Nanobody design against a DNA-binding protein

The starting design is a 113-residue nanobody (VHH) that sits against a helix of a DNA-binding protein and the loop and strands that follow it. None of these binders has been made or assayed, so all structures and binding outcomes are predictions.

Target: MTQTDDATTWTETDHAPETTSAAAPARQPLLLTPDEAGARVRRSGGWMRRKAAAGEIPCTVLGRTILFSDTDLDDLVVMHHRPATG

Starting design: EVQLVESGGGVVQPGGSLRLSCVASRIIVEDSLMAWYRQTPGNQRDWLATIDPDGELFYADSVKGRFTVSRDNAKNTVYLQMNSLRPEDTALYYCRDNTRGYWGQGTLVTVSS

Residues are numbered sequentially along each chain, without an antibody scheme. The binder's Thr50 (CDR2) and Asn98 (CDR3) hydrogen bond to the backbone of target Ala53, while framework Tyr37 and Trp47 meet target Ala54. Binder Leu33 (CDR1) rests against target Val61 and Ile66, and Phe58 (CDR2) lies along the helix. Binder Asp52 and Glu56 form salt bridges with target Arg49, and Glu30 with target Arg64. Each round changes binder residues in the working design, the best so far.

Round 1 changes Asp31 to Tyr in CDR1 and Asp54 to Tyr in CDR2. Versus the starting design, the variant is probably the stronger binder. Both aspartates only graze the target, whereas Tyr31 lies against target Gly63 and Arg64, and Tyr54 also meets Arg64. Aromatic rings suit the flat face of an arginine, which may explain the pair's gain. Both changes enter the working design.

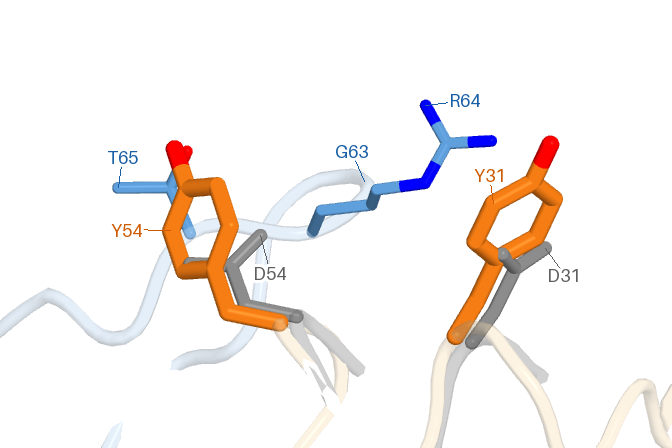
Asp31 to Tyr and Asp54 to Tyr by target Gly63 and Arg64, with old side chains gray, new ones orange and target residues blue. Dashes in these pictures mark polar contacts in a single prediction; the text counts only contacts that most of the models share.

Round 2 changes Leu33 to Val, Tyr54 to Lys and Asn98 to Arg. The variant is predicted to bind far more weakly than the working design, and it has no reliable docked position. Valine may be too short to reach target Ala53, Val61 and Ile66 as leucine does. Lysine brings positive charge toward target Arg64, and arginine may not fit where Asn98 meets the target backbone. The changes are dropped.

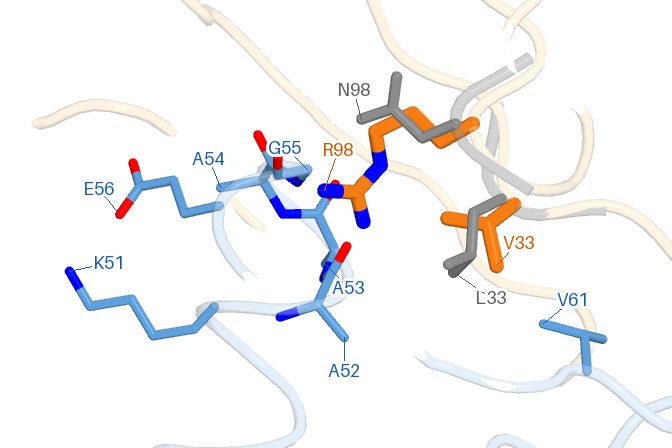
Asn98 to Arg and Leu33 to Val, overlaid on the earlier pose, near target Ala53, Gly55 and Val61.

Round 3 changes Glu30 to Tyr, Asp52 to Trp and Asn98 to Tyr. This binder is expected to engage the target much less tightly, and its placement is uncertain. It gives up the charge that pairs with target Arg64 and puts large rings where small residues meet target Ile66 and Ala53. Crowding is plausible, though no one change can be blamed. None is kept.

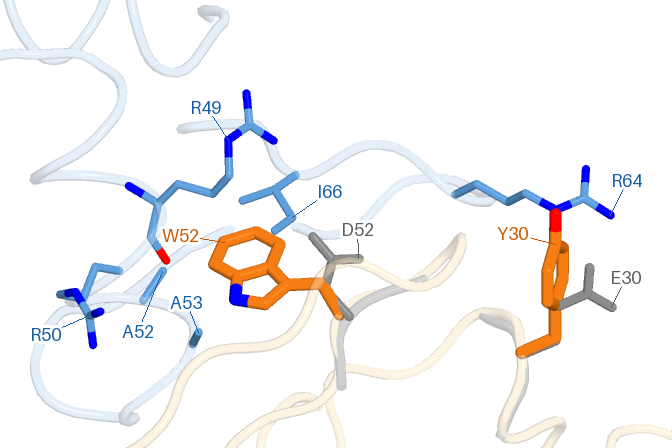
Asp52 to Trp and Glu30 to Tyr, overlaid on the earlier pose, near target Arg49, Arg64 and Ile66.

Round 4 changes Asp52 to Met in CDR2. The variant shows greatly improved predicted binding. Aspartate sits against target Ile66, a poor partner for a charge, while methionine touches both Ile66 and Ala53. Binder Leu33 also gains contact with target Cys59, and Tyr54 with Ile66. A flexible nonpolar chain seems to complete a hydrophobic patch, and Met52 joins the working design.

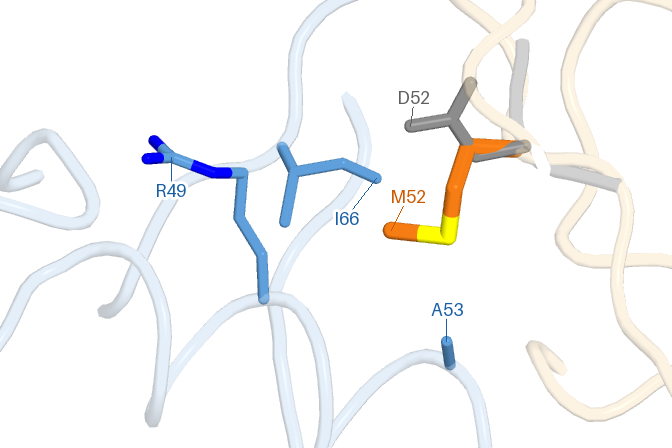
Asp52 to Met among target Arg49, Ala53 and Ile66.

Round 5 changes Thr50 to Tyr, Arg96 to Ser and Thr99 to Asp. Modelled binding is sharply diminished, with no dependable arrangement of the complex. Tyrosine may be too large for threonine's place against target Ala53. In CDR3, Arg96 only brushes target Gly55, while aspartate would put a charge where Thr99 touches target Val61. The working design stands.

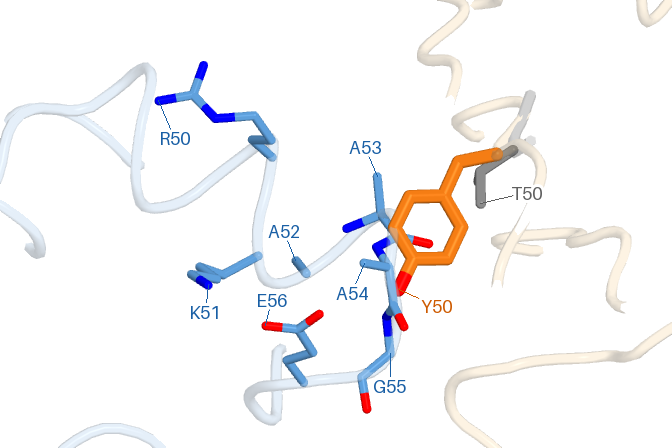
Thr50 to Tyr, overlaid on the earlier pose, by target Ala52, Ala53 and Ala54.

Round 6 changes Leu33 to Ala and Glu56 to Thr. Versus the working design, this is probably a much weaker binder, and it cannot be placed with confidence. Alanine likely leaves a gap where leucine meets target Ala52, Cys59 and Ile66, and threonine cannot replace the salt bridge to target Arg49. Neither change is kept.

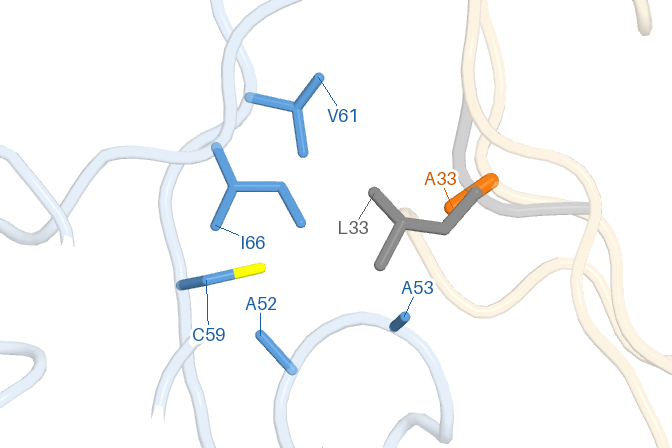
Leu33 to Ala by target Ala52, Cys59 and Ile66.

Round 7 changes Pro53 to Lys and Asn98 to Ala. The variant is predicted to bind far more weakly and finds no settled position. Proline nestles against target Arg64 and Ile66, where lysine would add a like charge and might loosen CDR2. Alanine has no side-chain group for hydrogen bonding to target Ala53. Both are discarded.

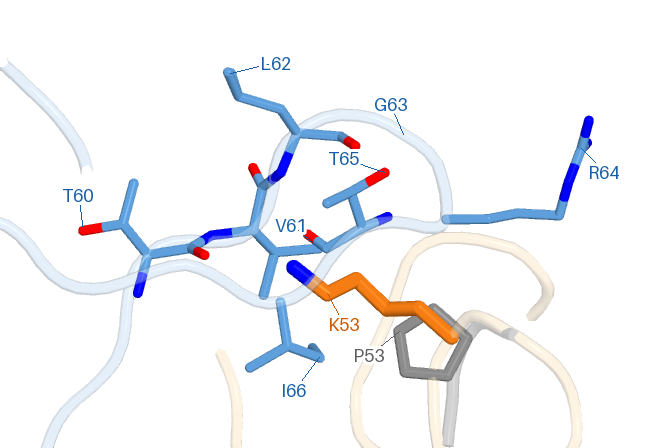
Pro53 to Lys, overlaid on the earlier pose, by target Val61, Arg64 and Ile66.

Round 8 changes Tyr31 to Ile, Leu33 to Pro and Thr50 to Val. This binder is expected to hold the target much less tightly, with no trustworthy docking. The ring against target Gly63 and Arg64 is gone, and proline may distort the strand that presents residue 33. Valine matches threonine's size but lacks a hydroxyl to offer target Ala53. Any of these could matter, and none is retained.

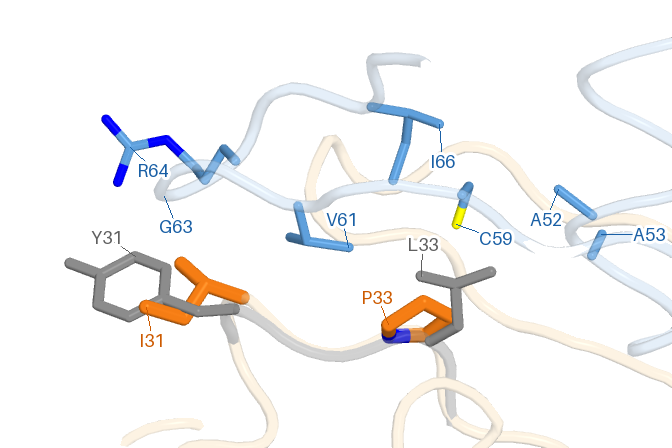
Leu33 to Pro and Tyr31 to Ile, overlaid on the earlier pose, near target Cys59, Gly63, Arg64 and Ile66.

Round 9 changes Ser32 to Asn in CDR1, and Tyr54 to Asp and Gly55 to Asp in CDR2. The variant shows improved predicted binding. Residue 54 trades contact with target Ile66 for a salt bridge to Arg49, and Asp55 pairs with target Arg64 where glycine had no lasting contact. Binder Pro53 gains a backbone hydrogen bond to Arg64, although Leu33 leaves Ile66. Residue 32 has no stable target contact in either form, so charge pairing is the likeliest explanation. All three changes are carried forward.

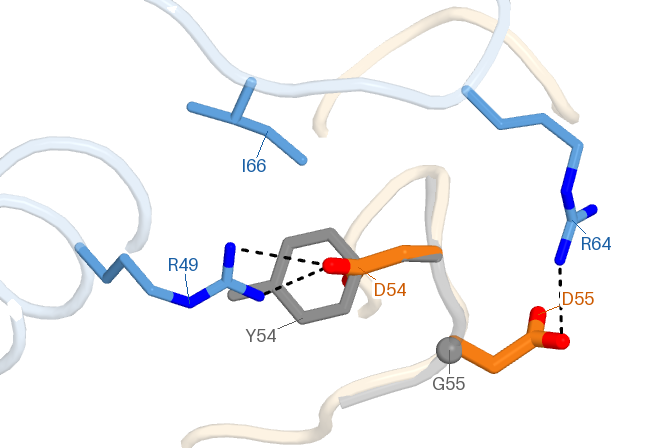
Tyr54 to Asp and Gly55 to Asp by target Arg49, Arg64 and Ile66.

Round 10 changes Met52 to Asp and Asp55 to Gly. Computed binding is greatly diminished. Residue 52 keeps target Ile66 but loses Ala53, and the salt bridge from residue 55 to target Arg64 disappears. Binder Leu33 shifts from target Ala52 and Cys59 to Ala53 and Ile66, and Tyr31 leaves target Gly63. The loss agrees with round 4, although the share due to Gly55 is unknown. Met52 and Asp55 stay.

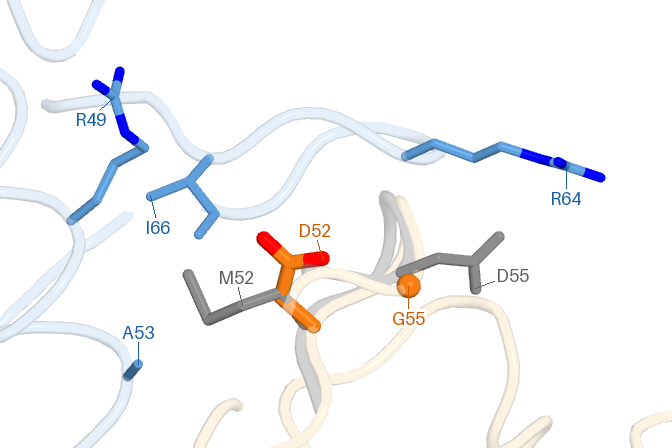
Met52 to Asp and Asp55 to Gly near target Ala53, Arg64 and Ile66.

Round 11 changes Thr50 to Trp. Versus the working design, the variant is probably far weaker, and its position on the target is unresolved. Threonine both touches target Ala53 and hydrogen bonds to its backbone, and tryptophan likely cannot fit so close to the helix. Together with the tyrosine and valine variants, this suggests a need for a small polar residue. Thr50 stays.

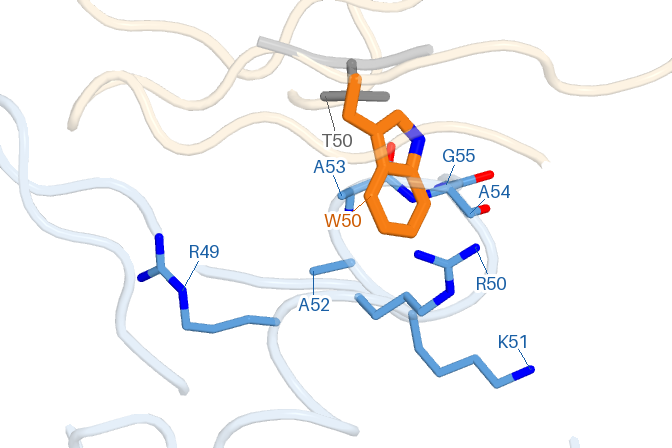
Thr50 to Trp, overlaid on the earlier pose, by target Arg50, Ala53 and Ala54.

Round 12 changes Asp54 to Arg. The variant is predicted to bind much more weakly. Arginine lies against target Arg64 and hydrogen bonds to its backbone, but the salt bridge to target Arg49 is lost. Binder Asp55 also loses its bridge to Arg64, and Pro53 loses its hydrogen bond there and its contact with target Val61. Positive charge appears to upset this arginine-flanked loop despite the new contacts, and Asp54 remains.

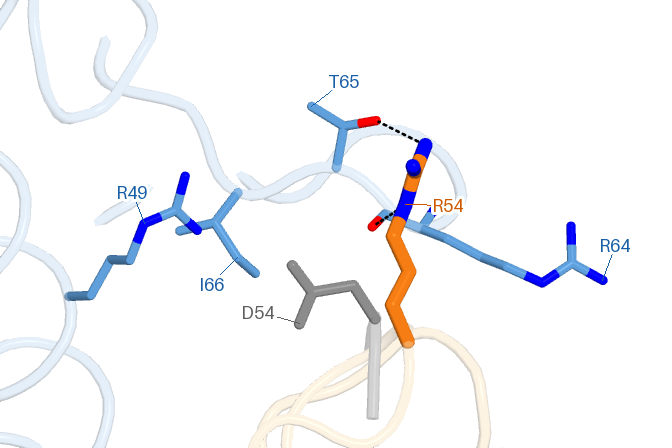
Asp54 to Arg near target Arg49 and Arg64.

Round 13 changes Met52 to Asp, Asp55 to Gly and Asn98 to Gln. This binder is expected to engage the target far less tightly. Glutamine keeps the hydrogen bond to target Ala53 but loses contact with target Gly55. The other two changes again give up contact with Ala53 and the bridge to Arg64. They cause a large predicted loss by themselves in round 10, so glutamine's own effect is unclear. None is adopted.

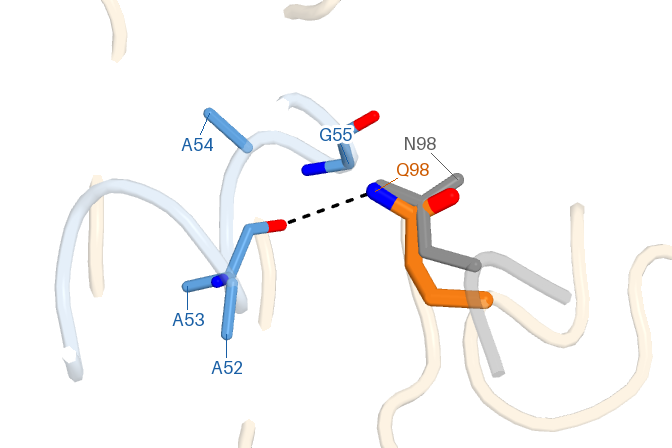
Asn98 to Gln by target Ala53, Ala54 and Gly55.

Round 14 changes Leu33 to Gln. The variant shows greatly reduced predicted binding. Glutamine touches target Ile66 instead of Ala52 and Cys59, while binder Pro53 comes away from target Val61 and Asn98 from target Gly55. A polar amide probably suits this nonpolar patch poorly, even at a size near leucine's. Leu33 is retained.

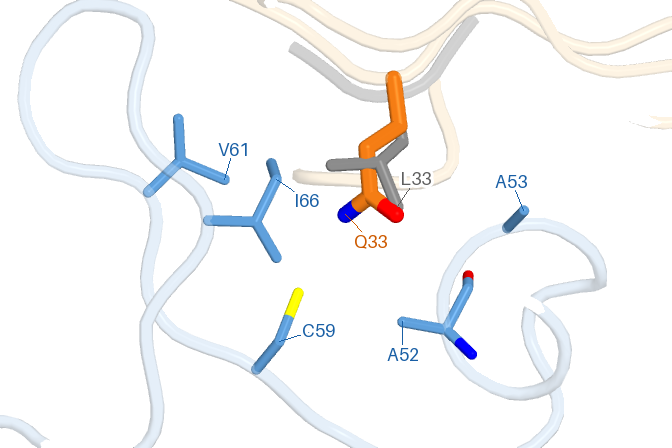
Leu33 to Gln among target Ala52, Cys59 and Ile66.

Round 15 changes Glu30 to Leu, Tyr31 to Arg and Leu33 to Met. Modelled binding is diminished. Leu30 forfeits the salt bridge to target Arg64, and Arg31 sets a like charge against that arginine while losing target Gly63. Methionine keeps target Ala52 and Cys59 and adds Ile66, though binder Asn98 leaves target Gly55. The charge changes are the likelier cause, but methionine is not assessed alone. The working design is unchanged.

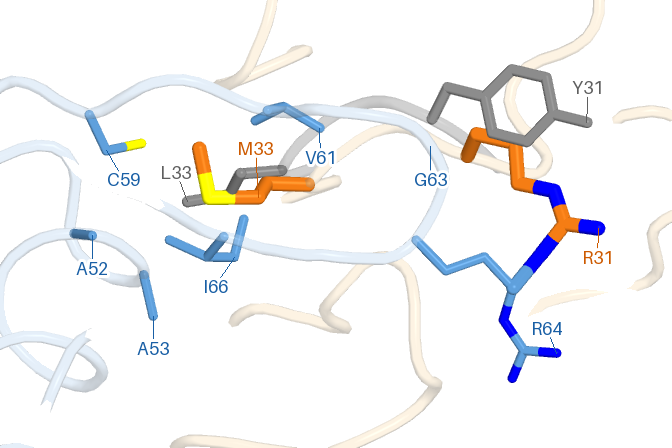
Leu33 to Met and Tyr31 to Arg near target Ala52, Cys59, Arg64 and Ile66.

Round 16 changes Tyr31 to Asp and Met52 to Asp. Versus the working design, the variant is probably a far weaker binder. Asp31 only skims target Val61 and Arg64. Asp52 gains a salt bridge to target Arg49 but gives up Ala53 and Ile66, and binder Leu33 slides from target Ala52 and Cys59 to Val61 and Ile66. The extra charge pair seemingly cannot repay the lost packing, and both changes are dropped.

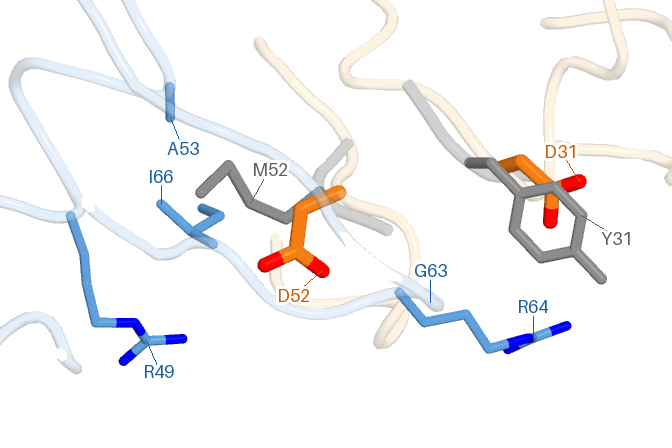
Tyr31 to Asp and Met52 to Asp near target Arg49, Ala53, Arg64 and Ile66.

Round 17 changes Phe58 to Glu and Asn98 to Phe. The variant is predicted to bind much more weakly, with no reliable placement. Glutamate might suit target Arg49 and Arg50 by charge, but it removes the ring covering them and Ala53. Phenylalanine at 98 adds bulk and has no side-chain hydrogen bond to offer the target backbone. Neither is kept.

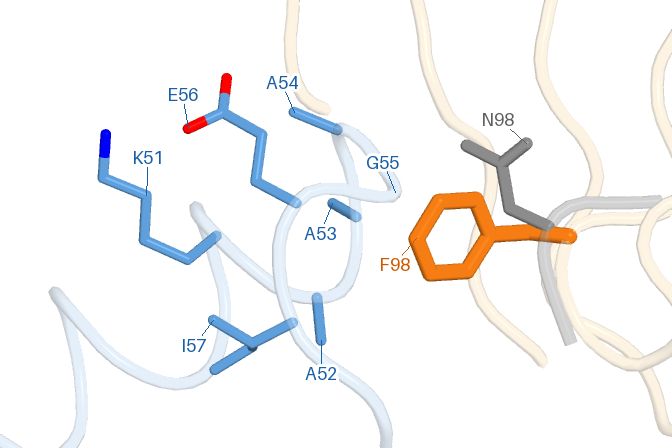
Asn98 to Phe, overlaid on the earlier pose, by target Ala53, Ala54 and Gly55.

Round 18 changes Leu33 to Gln, Glu56 to Arg and Thr99 to Leu. This binder is expected to engage the target far less tightly, and its docking is uncertain. Gln33 alone is already costly in round 14, and Arg56 replaces a salt bridge to target Arg49 with likely repulsion. Thr99 has only a glancing contact with target Val61, so little can be said about leucine there. The changes are discarded.

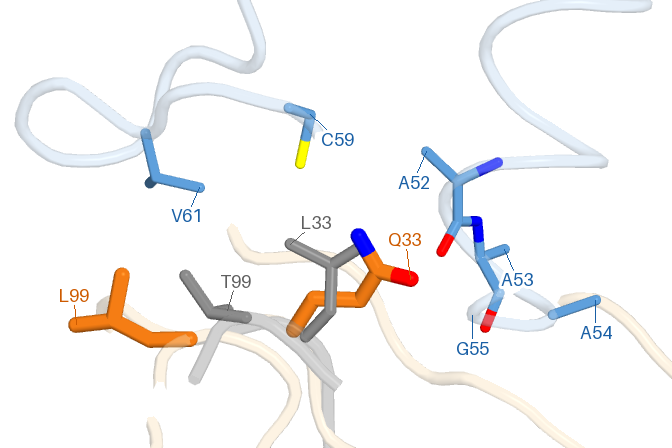
Leu33 to Gln and Thr99 to Leu, overlaid on the earlier pose, near target Ala52, Cys59 and Val61.

The best design overall comes from round 9. It differs from the start by Asp31 to Tyr, Ser32 to Asn, Asp52 to Met and Gly55 to Asp, with residue 54 back at aspartate. Its interface is modelled with confidence, and it is predicted to bind far better than the start.

Final design: EVQLVESGGGVVQPGGSLRLSCVASRIIVEYNLMAWYRQTPGNQRDWLATIMPDDELFYADSVKGRFTVSRDNAKNTVYLQMNSLRPEDTALYYCRDNTRGYWGQGTLVTVSS

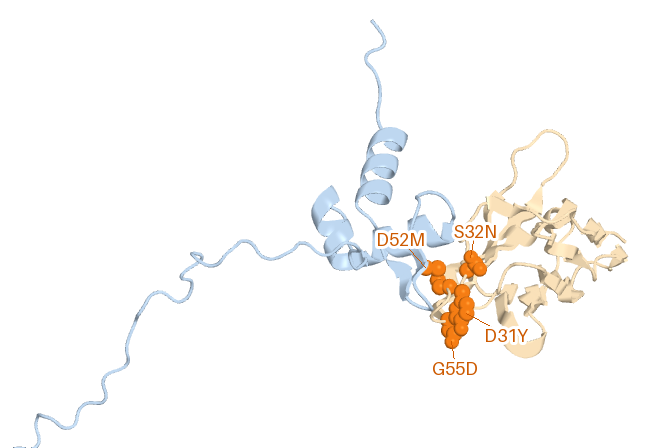
The final complex, with the target pale blue, the binder pale orange and side chains that differ from the start as orange spheres.

The predictions favor a nonpolar center flanked by acids. Binder Leu33 and Met52, each supported by a single-change comparison, join Pro53 in covering target Ala52, Ala53, Cys59, Val61 and Ile66. Small polar residues at binder positions 50 and 98 hydrogen bond to the backbone of target Ala53, with Tyr37 and Trp47, which no round varies, holding Ala54. Binder Asp54 and Glu56 pair with target Arg49, and Glu30 and Asp55 with target Arg64. Aromatic rings at binder positions 31 and 58 lie against the target's arginines.

The predictions argue against polar or charged side chains at binder positions 33 and 52, bulk at 50, and positive charge at 54. Less certainly, because these come only in combination with other changes, they also disfavor shortening Leu33, large residues at 98, and positive charge at 31, 53 or 56.